Substitutions in a minibinder against a dioxygenase ferredoxin

The binder covered a patch of exposed phenylalanines, small hydrophobic residues and acidic side chains on the ferredoxin component of the naphthalene 1,2-dioxygenase/salicylate 5-hydroxylase system from Pseudomonadota. It was 91 residues long and met this surface with its first two helices and their connecting loop.

Target sequence: MSNWTDVAAEADLFEGAGIPVSPGGRDIALFAVEGEVFATDNLCTHGNARLCDGFVEGHEIECPFHQGRFDLRTGEATLPPCTQPIKVWPVKVEGGRVFLSLG

Starting binder: NKEVKKIKEVKEKLEKHKEMLKKLLEEVKKKSSGISEADVELMIRYIKKKLILAKQSAKELALEYREKFLPQLSGEEAEIFEEEAEEVLSQ

Folding the sequences together gives this model.
Amino acid sequence: MSNWTDVAAEADLFEGAGIPVSPGGRDIALFAVEGEVFATDNLCTHGNARLCDGFVEGHEIECPFHQGRFDLRTGEATLPPCTQPIKVWPVKVEGGRVFLSLG
Amino acid sequence: NKEVKKIKEVKEKLEKHKEMLKKLLEEVKKKSSGISEADVELMIRYIKKKLILAKQSAKELALEYREKFLPQLSGEEAEIFEEEAEEVLSQ
């Protein structure tokens, strides 16, 4: 049995914009970058801020509060004050829908 | 001057964020024929929220840098620093 969860329409994603989704009560952010979709936990590990409200540049998401950054592909913190990684989630897109693997 | 460079970087990043939001607004307008009026309004609110957050973040850094760095400067460097900080704070 596949463990992929349908979380959004692909059409709801704009290049460089983030949207929140809440599969199973988890607060997760989706981002569209260069034709790919990425998913991270939405709560920034540095402060009480939502990454979906931040700025995407390349494959990095900049937290809106103190401008630290994470790599969207790996979750690695790439710019202080962010130092702890953020969780990333496997994503696939099929039939115009975005799916996450939640475990 | 390292301190002047830091405040200029805050100003430059705010201008970059504004440019990114302008591009996002243009993307929303390109898709407007396939997007409901309600969805357009939601995206506009999203863009306004991001602008408020970007300005707030820049102002907090400018205040921190002014308090921390301005006392270490004199003459032209202090004058330049103060001008750059006030431009950010007036946003």

All structures and binding effects described here came from computation, not measurement. Each round made one substitution in the parent, meaning the best design up to that point.

1. H17->Y replaced a helix 1 histidine that lay against target F55 and hydrogen-bonded to target E62. Relative to the parent, the variant was predicted to be a poorer binder and was dropped. It could not be placed reliably on the target, so no contacts explained the loss.

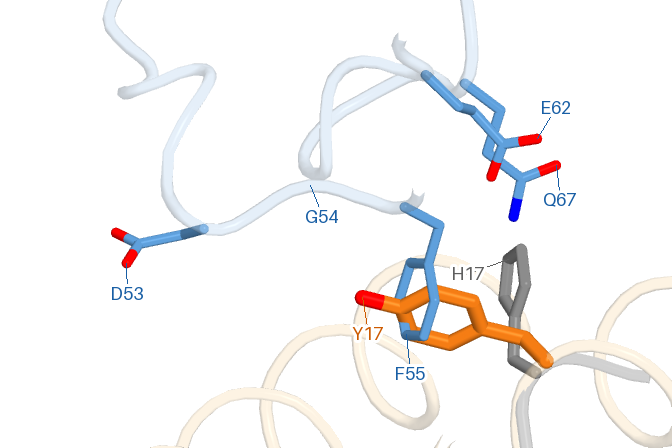
H17->Y is overlaid on the parent's pose, with the old side chain gray, the new one orange, and target residues including F55, E62 and Q67 blue. Only one of the repeated predictions is pictured each time, with dashes for its possible hydrogen bonds; a bond that most other predictions lack is treated as absent in the text.

2. D39->A removed a helix 2 aspartate that had no consistent target contact. There was reason to expect much stronger binding, and the variant became the parent. The alanine only grazed target D12, while binder Y46 gained contact with target I19 and binder K50 hydrogen-bonded to the backbone of target C52. The likely benefit was relief of repulsion between two aspartates.

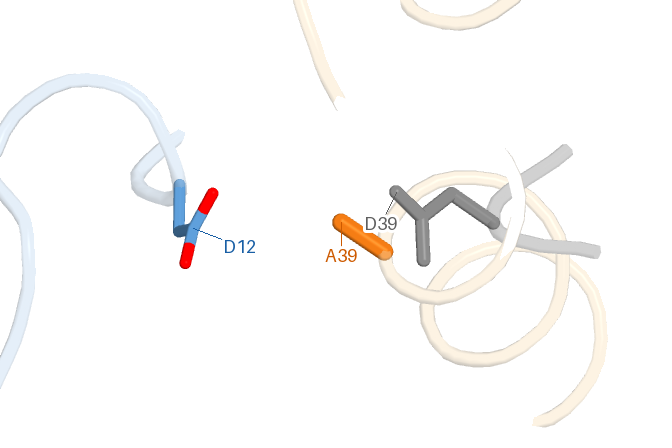
D39->A is shown beside target D12.

3. Y46->I exchanged a helix 2 tyrosine that rested on target I19 and P20. The predicted effect on affinity was strongly beneficial, and the substitution was kept. Isoleucine retained the I19 contact, binder L42 also reached target I19, and binder L53 reached target F65. A smaller aliphatic side chain probably let the helix settle more closely.

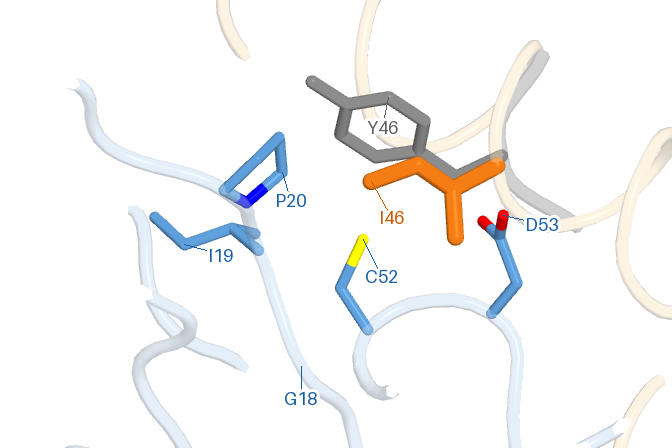
Y46->I is shown among target G18, I19, P20, C52 and D53.

4. L53->F enlarged a helix 2 leucine touching target D53, P64 and F65. The variant was modelled as roughly equivalent to the parent, which stayed. Phenylalanine kept the same partners, suggesting room for either hydrophobe. Among the shifts elsewhere, binder S57 gained a hydrogen bond to the backbone of target P64 and binder H17 lost its bond to target E62.

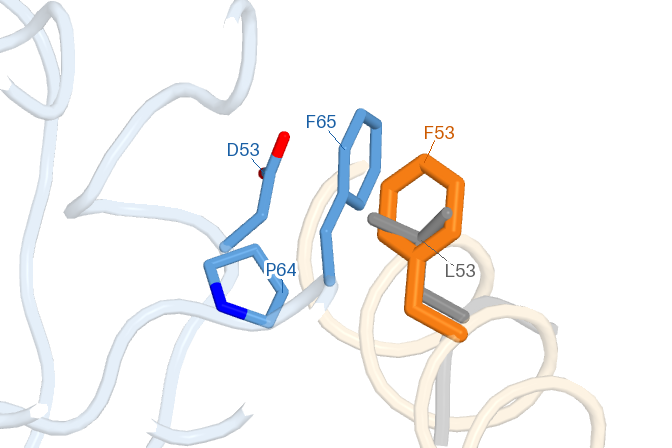
L53->F is shown with target D53, P64 and F65.

5. A54->G removed a helix 2 methyl group that sat against target F55. Binding was expected to be much weaker, and alanine stayed. No dependable bound structure emerged, so the cause was uncertain, although glycine could have both destabilized the helix and left a gap beside F55.

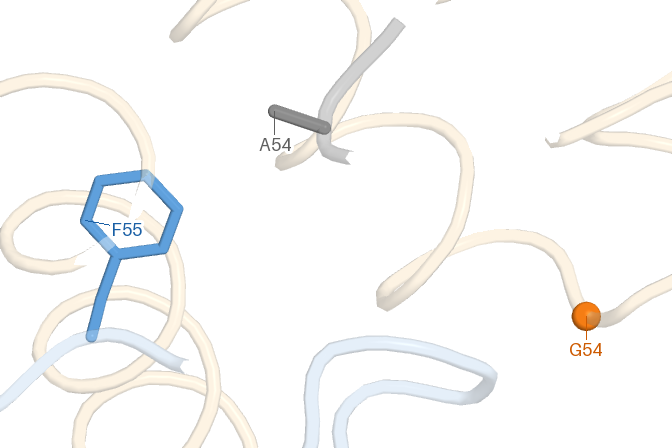
A54->G is overlaid on the parent's pose beside target F55.

6. H17->F again replaced the histidine contacting target F55 and E62. The computed effect was strongly detrimental, and the parent stood. Phenylalanine touched F55 but could not hydrogen-bond to E62, and binder L42 left target I19 despite new contacts elsewhere. Together with tyrosine, this suggested that larger aromatic rings fitted poorly beside the glutamate.

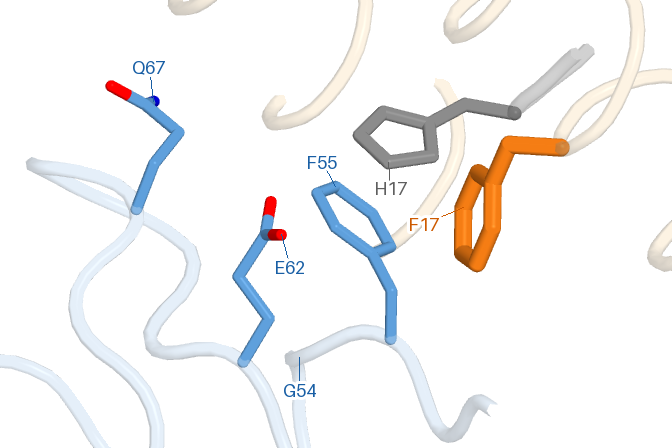
H17->F is shown with target G54, F55, E62 and Q67.

7. L24->V shortened a helix 1 leucine spanning target F14 and A17. This gave a much poorer predicted binder, which was set aside. Valine reached only A17, and binder L42 lost target I19. Leucine's reach probably mattered, and perhaps also its greater preference for helices.

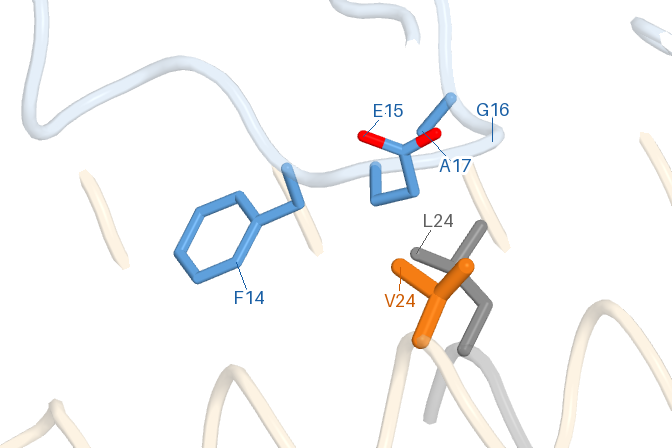
L24->V is shown along target F14, E15, G16 and A17.

8. K49->N replaced a helix 2 lysine that lay against target D53 and formed a salt bridge with it. There was reason to expect stronger binding, and the substitution was carried forward. Asparagine stayed against D53 and hydrogen-bonded to it. Binder E27 gained contact with target F14, while binder H17 lost its bond to target E62. The lysine had been near target R50 in the starting design, so a neutral donor may have satisfied D53 without that repulsion.

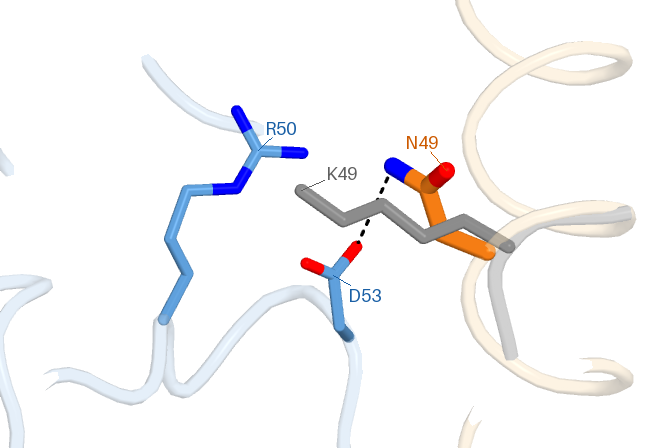
K49->N is shown with target R50 and D53.

9. K31->R changed a helix 1 lysine that touched target F14 and hydrogen-bonded to the backbone of target A11 and L13. No real effect on affinity was expected, and lysine stayed. Arginine reproduced those contacts, so either long, positive donor seemed adequate.

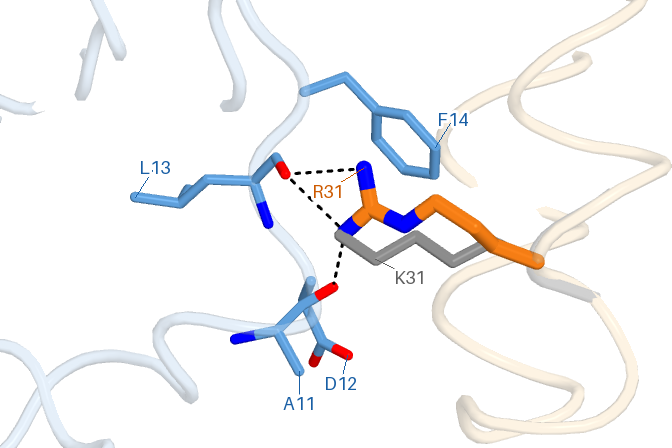
K31->R is shown with target A11, D12, L13 and F14.

10. H17->K replaced the histidine, which in this parent contacted only target F55. The variant was predicted to be a comparable binder and was not adopted. Lysine kept that contact and added a salt bridge to target E62. Its flexible, polar side chain apparently suited the site better than the larger rings had.

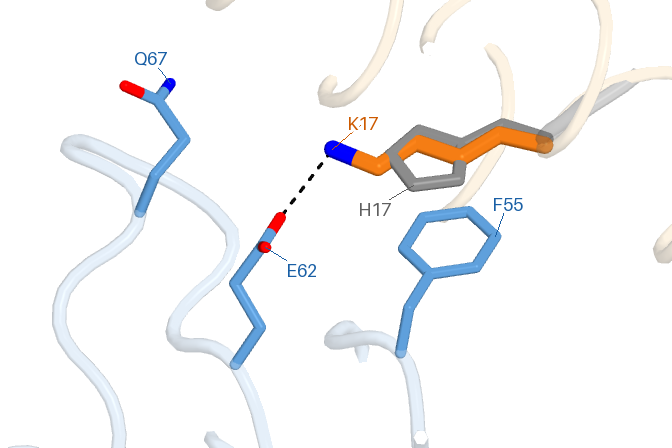
H17->K is shown with target F55, E62 and Q67.

11. L42->F enlarged a helix 2 leucine resting on target I19 and P20. Much weaker binding was expected, and leucine was retained. The ring touched only I19, and the other losses included binder I46 against target I19 and the packing of binder N49 against target D53. The added bulk probably displaced this stretch of helix.

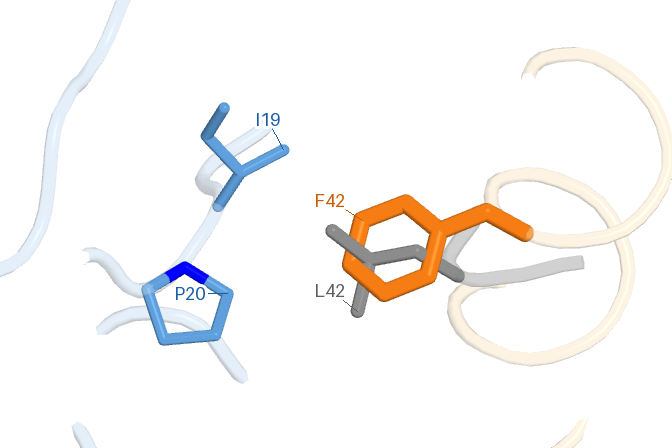
L42->F is shown beside target I19 and P20.

12. L53->F recurred, now in the parent carrying N49, where the leucine still touched target D53, P64 and F65. The computed effect on affinity was negligible, and the parent was unchanged. The ring made the same contacts, again suggesting that extra size was tolerated but added little.

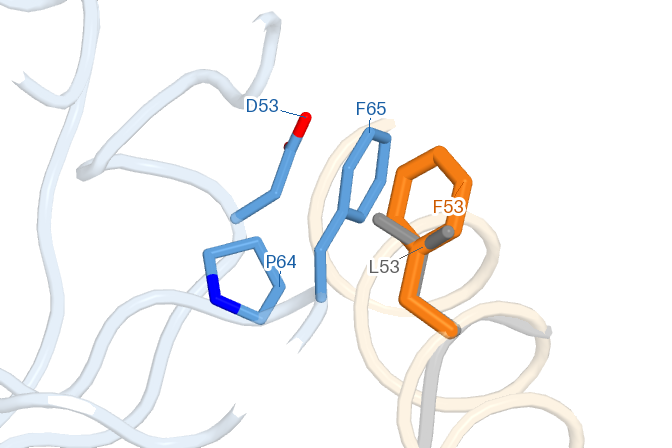
L53->F is shown again with target D53, P64 and F65.

13. K50->Q neutralized a helix 2 lysine that lay across target D53 and F55 and hydrogen-bonded to the backbone of target G54. The variant was modelled as about equal to the parent, which stayed. Glutamine preserved all those contacts, implying that length and a donor group mattered more than charge.

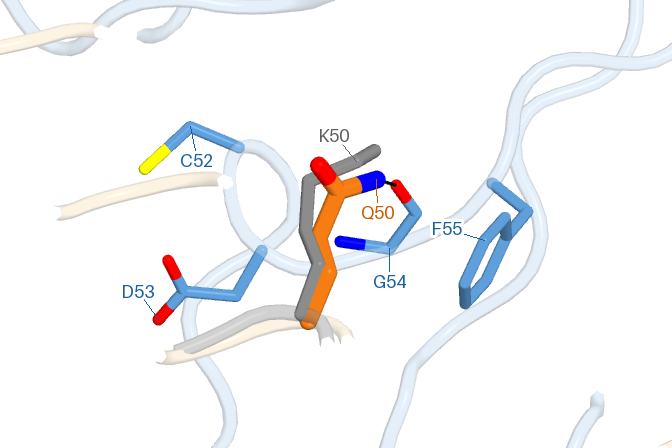
K50->Q is shown with target C52, D53, G54 and F55.

14. V28->Y replaced a helix 1 valine touching target F14. There was reason to expect far weaker binding, and the variant was dropped. Tyrosine still met F14, but binder L24 and E27 lost it, and binder I35 lost target A11. The ring likely crowded out its neighbours, and hydrogen bonds gained elsewhere did not compensate.

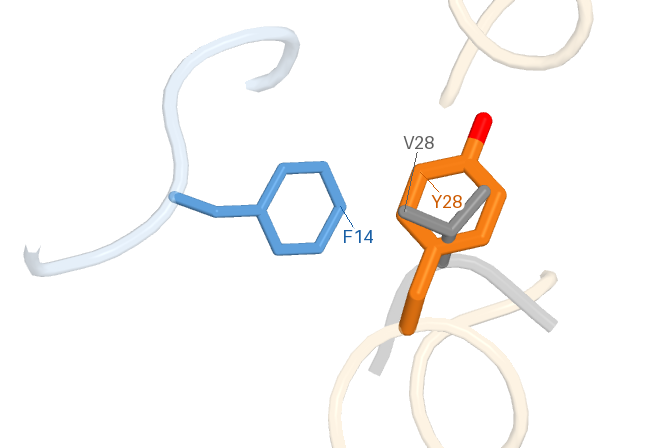
V28->Y is shown beside target F14.

15. L21->R exchanged a helix 1 leucine lying against target F55. The predicted effect on affinity was detrimental, so leucine stayed. Arginine made only glancing contact with F55, while binder E27 and I35 lost target F14 and A11, respectively. A charged group was probably a poor replacement for nonpolar cover over the ring.

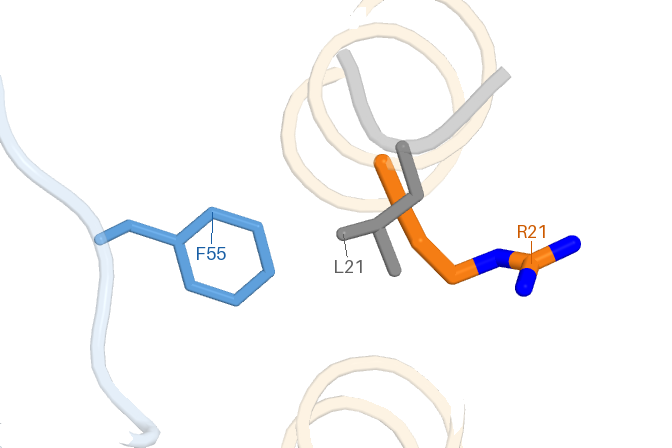
L21->R is shown beside target F55.

16. E27->D shortened a helix 1 glutamate that leaned on target F14. The variant was predicted to bind about as well as the parent and was not kept. Aspartate scarcely reached F14, suggesting that this contact contributed little.

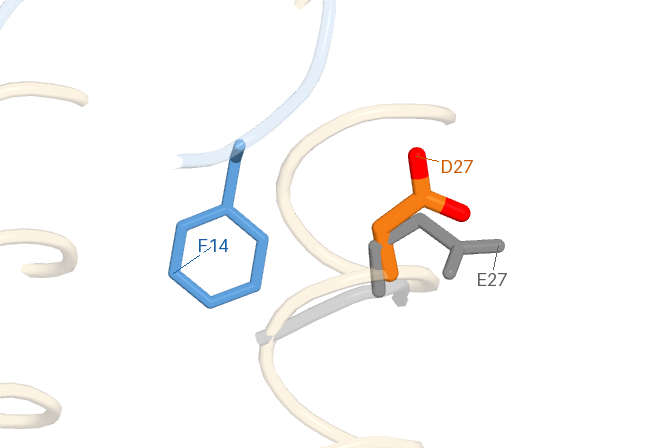
E27->D is shown beside target F14.

17. A39->R replaced the helix 2 alanine, which now sat against target D12. Binding was expected to be much weaker, and alanine remained. Arginine formed a salt bridge with D12, but binder L42 lost target I19 and P20, and binder E27 lost target F14. Since alanine outranked both aspartate and arginine, small size seemed to matter more here than complementary charge.

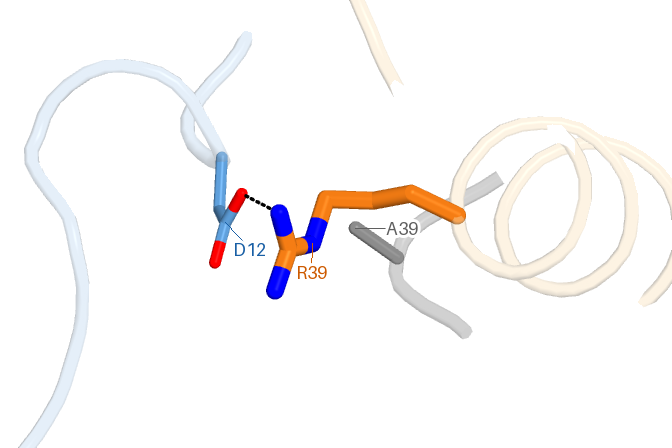
A39->R is shown beside target D12.

The best design was the round 8 variant, carrying D39->A + Y46->I + K49->N. It was predicted to bind far better than the start, and its interface was modelled with confidence.

Final binder: NKEVKKIKEVKEKLEKHKEMLKKLLEEVKKKSSGISEAAVELMIRIIKNKLILAKQSAKELALEYREKFLPQLSGEEAEIFEEEAEEVLSQ

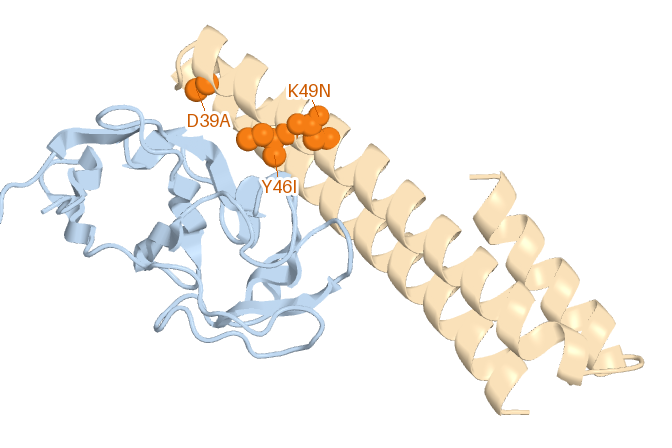
The final complex is shown with the target pale blue, the binder pale orange, and the side chains changed by D39->A + Y46->I + K49->N as orange spheres.

The predictions favored closely fitted nonpolar side chains around three target sites. Target F55 was covered by binder H17, M20, L21, K50 and A54, with leucine preferred to arginine at 21 and alanine to glycine at 54. Target F14 was surrounded by binder L24, V28, K31, I35 and M43, with leucine's reach favored at 24 and valine's compactness at 28. Target I19 and P20 were best served by aliphatic residues, binder L42 and I46.

Near the target's acidic residues, the predictions favored a small, neutral side chain at binder position 39, a neutral hydrogen-bond donor at 49, and histidine or lysine at 17. They accepted glutamate or aspartate at 27, lysine or arginine at 31, lysine or glutamine at 50, and leucine or phenylalanine at 53. They argued against large aromatic rings at 17, 28, 42 and 46, charged residues at 39, and any salt bridge gained at the cost of neighbouring hydrophobic packing.